# Recognition of a helix-turn-helix protein by a nanobody

The target was a helix-turn-helix type 11 domain-containing protein from Bacteroidota: MQRDIIDRLSRLDHLIRIKGTGTPAQLAERLNLSERSIYDYISFMKGLGCPIKFDSYRESYFYEEDGFFVIAFFSKSKLKPLFENYSRGLND

The starting binder was a nanobody (VHH) of 123 residues: EVQLLESGGGEVQPGGSLRLSCAASGFTFSDYAMSWYRQAPGKQREWVSVIFRDGFIDYAESVKGRFTISRDNAKNTLYLQMSSLRAEDTAVYYCVRNPGVLIDDPSALEEYWGQGTLVTVKP

The site had two parts. A helical face of the target, including Asp7, Ser10, Arg11, His14 and Arg30, met mainly the binder's CDR2 and framework Trp47. A largely hydrophobic target loop, Phe68 to Phe74, lay against CDR3. Numbering is sequential along each chain and follows no antibody scheme.

All structures and binding outcomes described here were computed, not measured.

## 1. V101I

The replacement V101I in CDR3 was computed to be neutral relative to the starting design. Valine had rested against target Ser10 and Phe69, with a backbone hydrogen bond to Ile71. Isoleucine kept these and reached Ile6 and Leu9, without evident benefit.

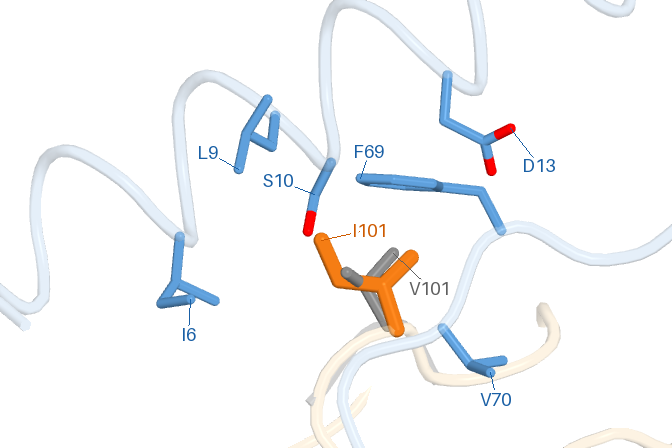
V101I is shown with the old side chain gray, the new one orange, and target residues including Ile6, Leu9, Ser10 and Phe69 blue. In every panel, a dashed line is a polar contact in that particular model; the discussion ignores those that don't recur across predictions.

## 2. I103V

Shortening another CDR3 side chain by I103V made no appreciable computed difference. Isoleucine had covered target Val70, Ala72 and Phe74. Valine retained only Phe74 and the backbone bond to Ile71, suggesting that some of this packing was dispensable.

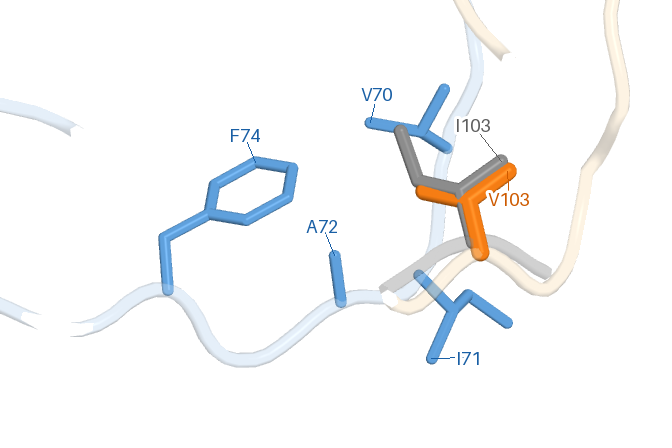
I103V is shown beside target Val70, Ile71, Ala72 and Phe74.

## 3. F56Q

In CDR2, F56Q was computed to be neutral. The ring's contacts with target Arg11, Arg30 and Leu31 gave way to a hydrogen bond with Arg11, whose salt bridge shifted from binder Asp54 to Asp58. Polar bonding may have offset the lost packing.

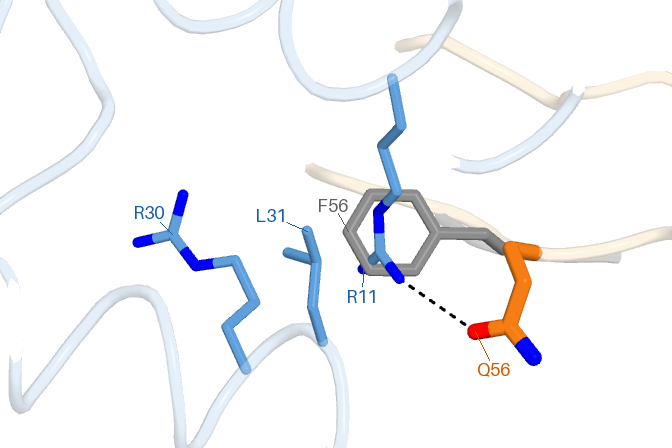
F56Q is shown with target Arg11, Arg30 and Leu31.

## 4. I103M

With I103M, predicted binding was essentially unchanged. Methionine touched target Val70 and Phe74 but lacked isoleucine's Ala72 contact and backbone bond to Ile71. The position appeared to accept several hydrophobic shapes.

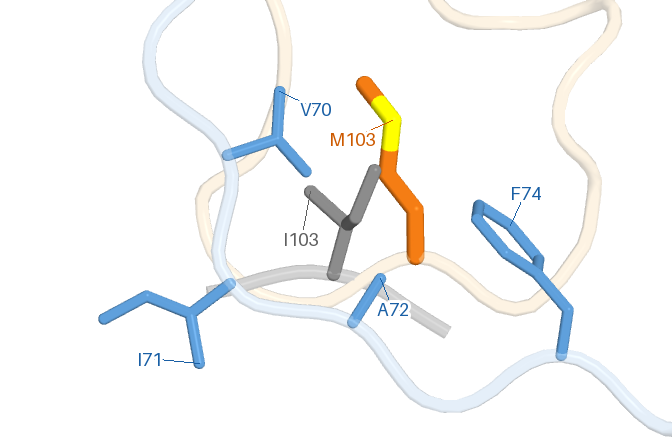
I103M is shown against target Val70, Ile71, Ala72 and Phe74.

## 5. D105N

Removing a CDR3 charge through D105N was computed to be neutral. Aspartate had only grazed target Phe74 and Lys78, and asparagine grazed Phe74 alone, so there was probably little to lose.

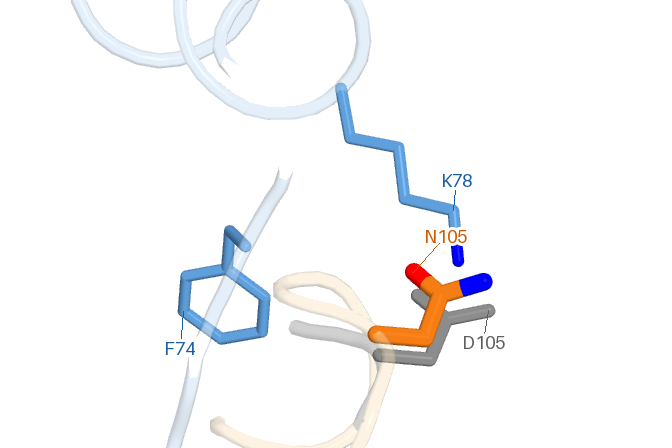
D105N is shown near target Phe74 and Lys78.

## 6. F56Y

The computed effect of F56Y was negligible. Tyrosine stayed against target Arg11 and traded phenylalanine's packing on Arg30 and Leu31 for a hydrogen bond to Arg30, apparently an even exchange.

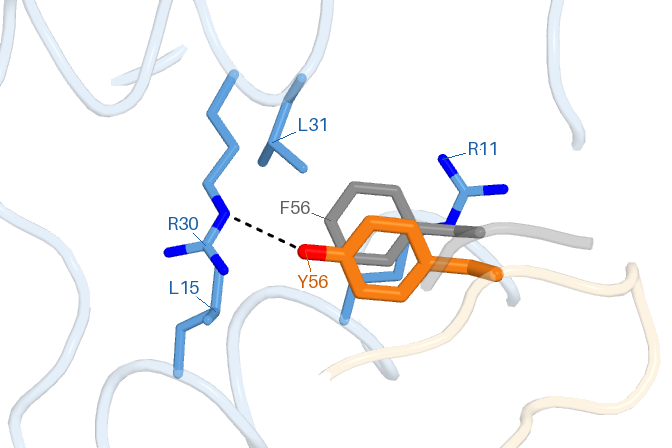
F56Y is shown among target Arg11, Leu15, Arg30 and Leu31.

## 7. D104R

A charge reversal in CDR3, D104R, was computed to be neither favorable nor unfavorable. Aspartate had bonded to target Lys78 through its backbone, whereas arginine merely brushed Phe73, Phe74 and Lys78. Neither side chain seemed closely engaged.

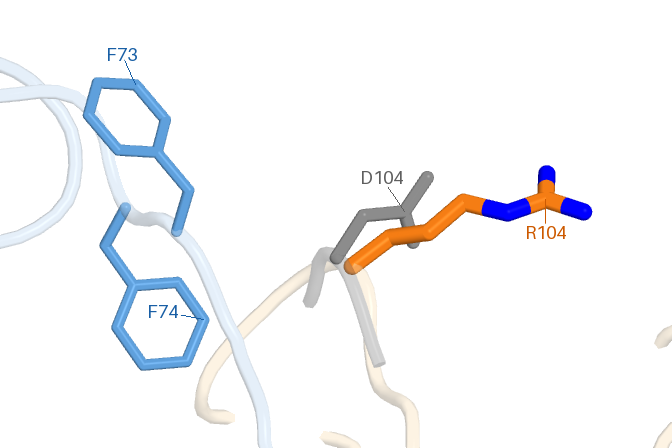
D104R is shown beside target Phe73 and Phe74.

## 8. R53D

R53D in CDR2 left the prediction about level. Arginine had formed a salt bridge with target Asp7 while lying against the like-charged Arg3. Aspartate paired with Arg3 but lay near Asp7, so either charge met one attraction and one repulsion.

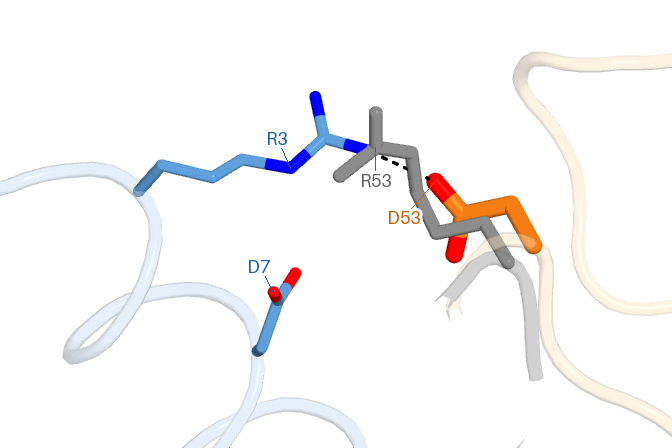
R53D is shown with target Arg3 and Asp7.

## 9. V50Q

The design carrying V50Q in CDR2 was computed to be neutral. Glutamine preserved valine's contact with target His14 and added a hydrogen bond to it, which may only have repaid the cost of removing water from the amide. The starting sequence remained the best design so far.

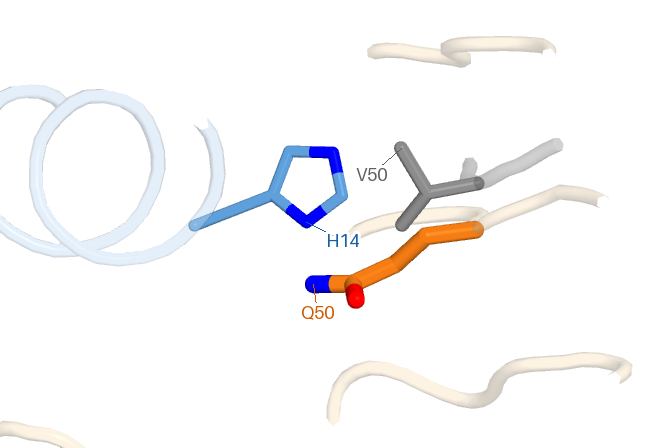
V50Q is shown next to target His14.

## 10. F52L

F52L in CDR2 was computed to be favorable and gave the best design so far. Phenylalanine had contacted target Ser10, Arg11 and His14, and leucine kept the first two. Binder Asp58 now packed against His14 and hydrogen-bonded to it, while binder Asp104 gained a salt bridge with target Lys78.

The smaller side chain may have let its neighbors settle around His14. The Asp58 hydrogen bond alone was an unlikely cause, having also appeared in several neutral designs.

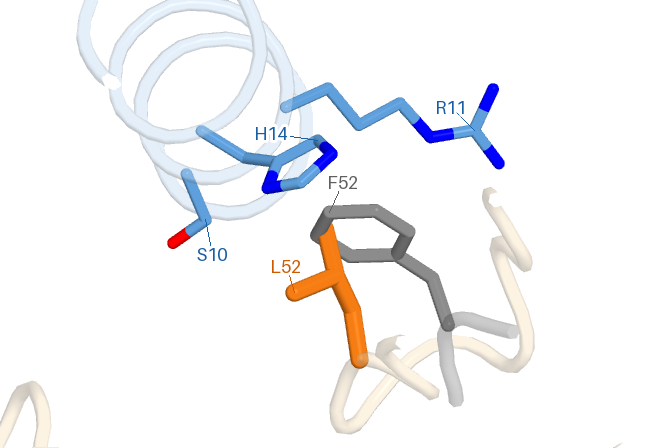
F52L is shown against target Ser10, Arg11 and His14.

## 11. V101I

Added to F52L, V101I was computed to be favorable, and both were carried forward. In this background valine had made only glancing contact with target Ile6, Ser10 and Ile71. Isoleucine lay against Ser10, Asp13 and Phe69 and restored the backbone bond to Ile71. A replacement that had been neutral earlier probably helped now because the position had become loosely seated.

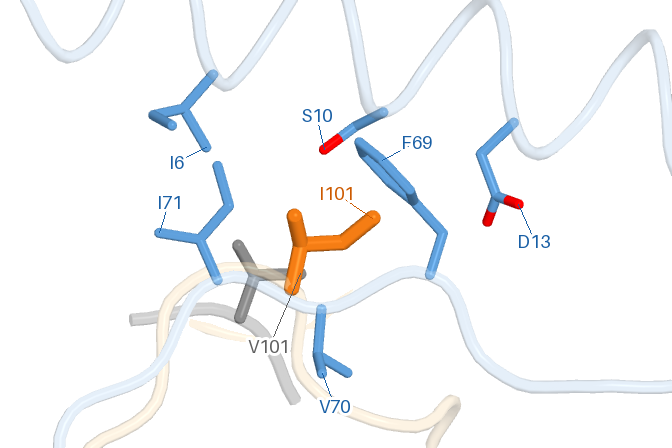
V101I is shown with target Ile6, Ser10, Asp13, Phe69 and Ile71.

## 12. L109P

Against the best design so far, L109P in CDR3 was computed to be strongly unfavorable. Leucine had contacted target Phe68 and Val70, whereas proline met Val70 and Phe74. Binder Ile101 lost its backbone bond to target Ile71, and binder Ile103 left target Val70. Proline's constrained backbone may have distorted the loop.

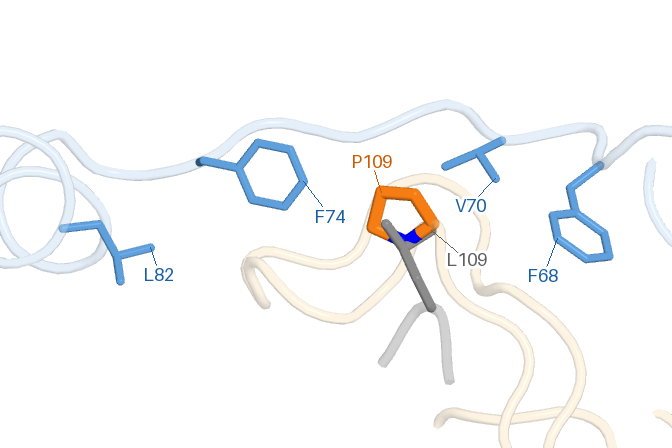
L109P is shown near target Phe68, Val70, Phe74 and Leu82.

## 13. I101N

The computed effect of I101N was favorable, making F52L/V101N the best design so far. Where isoleucine had offered nonpolar packing, asparagine hydrogen-bonded to target Ser10, Asp13 and the backbone of Phe69, while keeping the backbone bond to Ile71. An amide both donates and accepts hydrogen bonds, which plausibly suited this polar junction between the target's helix and loop.

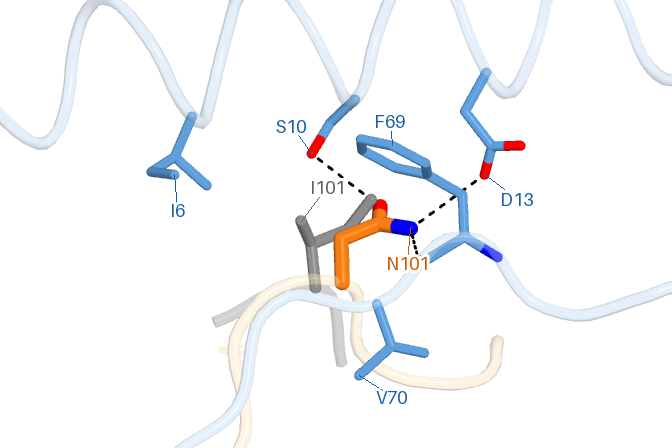
I101N is shown among target Ile6, Ser10, Asp13, Phe69 and Val70.

## 14. F56E

F56E was computed to be highly unfavorable. Phenylalanine had by now spanned target Arg11, Leu15 and Leu31. Glutamate formed a salt bridge with Arg11 but reached neither leucine, and binder Ile103 lost a backbone bond to target Phe73. Since glutamine had been tolerated earlier, loss of the ring was an incomplete explanation. Extra negative charge near binder Asp54 and Asp58, or the changed background, may have mattered.

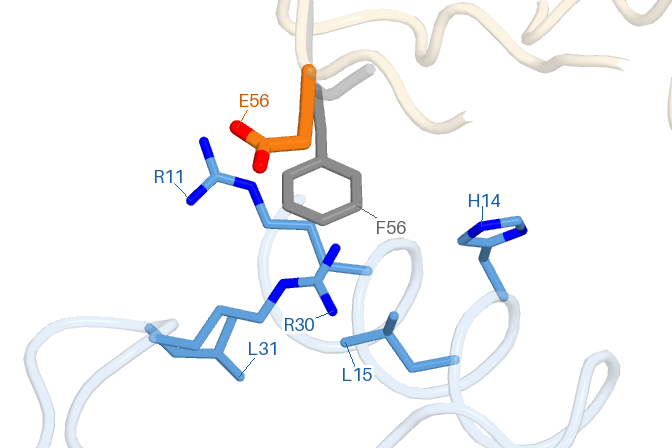
F56E is shown with target Arg11, Leu15, Arg30 and Leu31.

## 15. L109F

For L109F, the computed outcome was strongly unfavorable. Like proline, phenylalanine kept target Val70 but exchanged Phe68 for Phe74. The backbone bond between binder Ile103 and target Phe73 also disappeared. Leucine's Phe68 contact had lapsed harmlessly in earlier designs, so the likelier problem was a shape that disturbed the seating of CDR3.

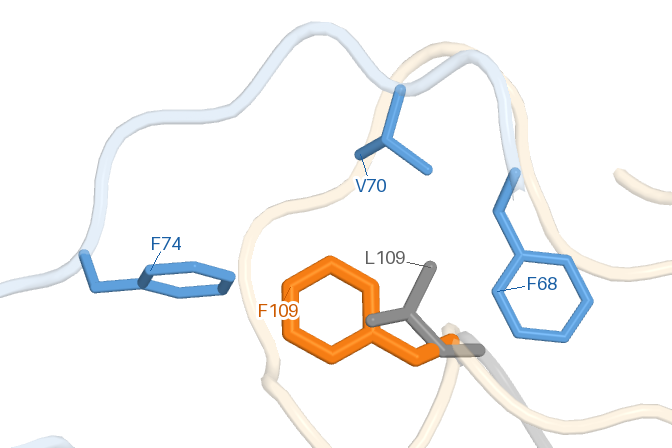
L109F is shown against target Phe68, Val70 and Phe74.

## 16. L52H

L52H was computed to be unfavorable by a wide margin. Histidine stayed against target Ser10 and hydrogen-bonded to it but gave up leucine's contact with Arg11. Farther away, binder Ile103 lost its backbone bond to target Phe73. Together with F52L, this suggested that an aliphatic side chain fitted here better than either ring.

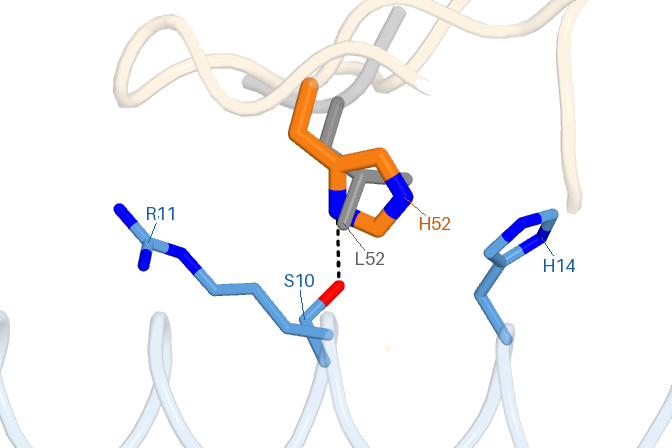
L52H is shown beside target Ser10, Arg11 and His14.

## 17. D58Y

In CDR2, D58Y had a large unfavorable computed effect. Tyrosine lay against target His14, Leu15 and Ile18 but forfeited aspartate's hydrogen bond to His14 and salt bridge with Arg30. Binder Trp47 and Val50 also lost contact with His14, as though the bulky ring had displaced them.

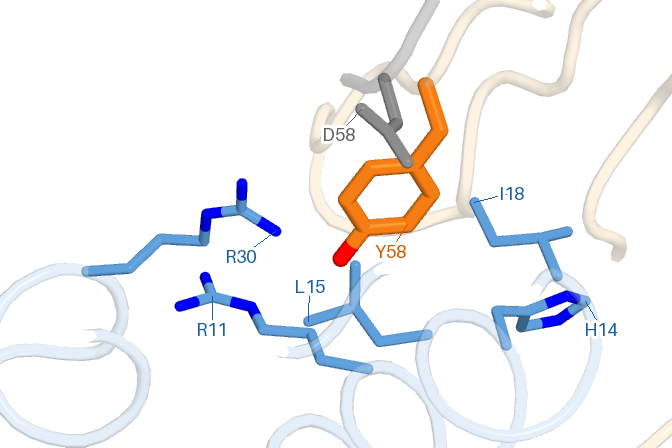
D58Y is shown among target His14, Leu15, Ile18 and Arg30.

## 18. I57T

The CDR2 replacement I57T was computed to be neutral and was not retained. Both isoleucine and threonine only skimmed target Arg30, consistent with a position peripheral to the interface.

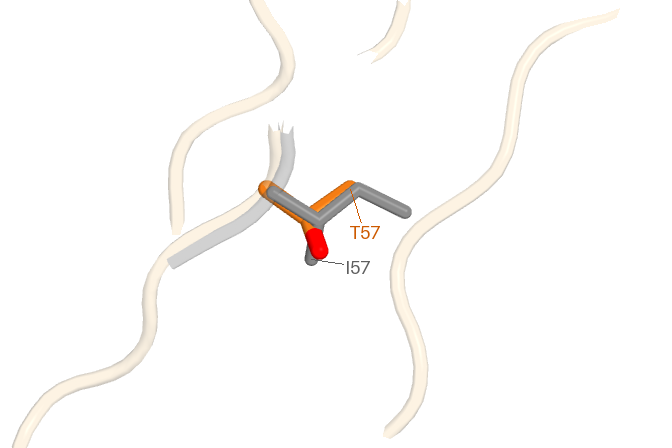
I57T is shown with no target residue close enough to be drawn.

## The resulting design and the target's preferences

The best design overall was F52L/V101N, from design 13, with predicted binding far more favorable than that of the start.

Its sequence was: EVQLLESGGGEVQPGGSLRLSCAASGFTFSDYAMSWYRQAPGKQREWVSVILRDGFIDYAESVKGRFTISRDNAKNTLYLQMSSLRAEDTAVYYCVRNPGNLIDDPSALEEYWGQGTLVTVKP

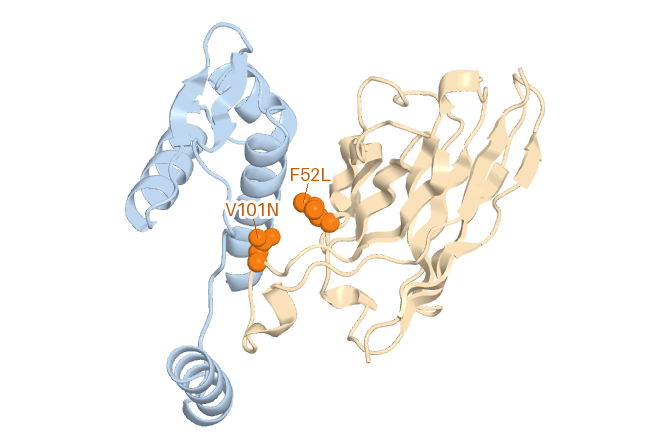
The whole final complex is shown with the target pale blue, the binder pale orange, and the side chains from F52L/V101N as orange spheres.

On the target's helical face, the predictions favored leucine at binder position 52, against Ser10 and Arg11, and aspartate at 58, linking His14 and Arg30. Binder Trp47 and Val50 flanked target His14, while binder Phe56 covered target Arg11 and the nearby leucines. Where helix met loop, asparagine at binder position 101 was preferred to valine or isoleucine, apparently for its hydrogen bonds.

Along the target's hydrophobic loop, the predictions favored a CDR3 held by backbone bonds to target Ile71 and Phe73, with nonpolar side chains at binder positions 102 and 103 and leucine at 109. Binder positions 53, 57, 104 and 105 tolerated the replacements tried. The choices to avoid were histidine at 52, glutamate at 56, tyrosine at 58, and proline or phenylalanine at 109, each of which made a new local contact in the model while established ones were lost elsewhere.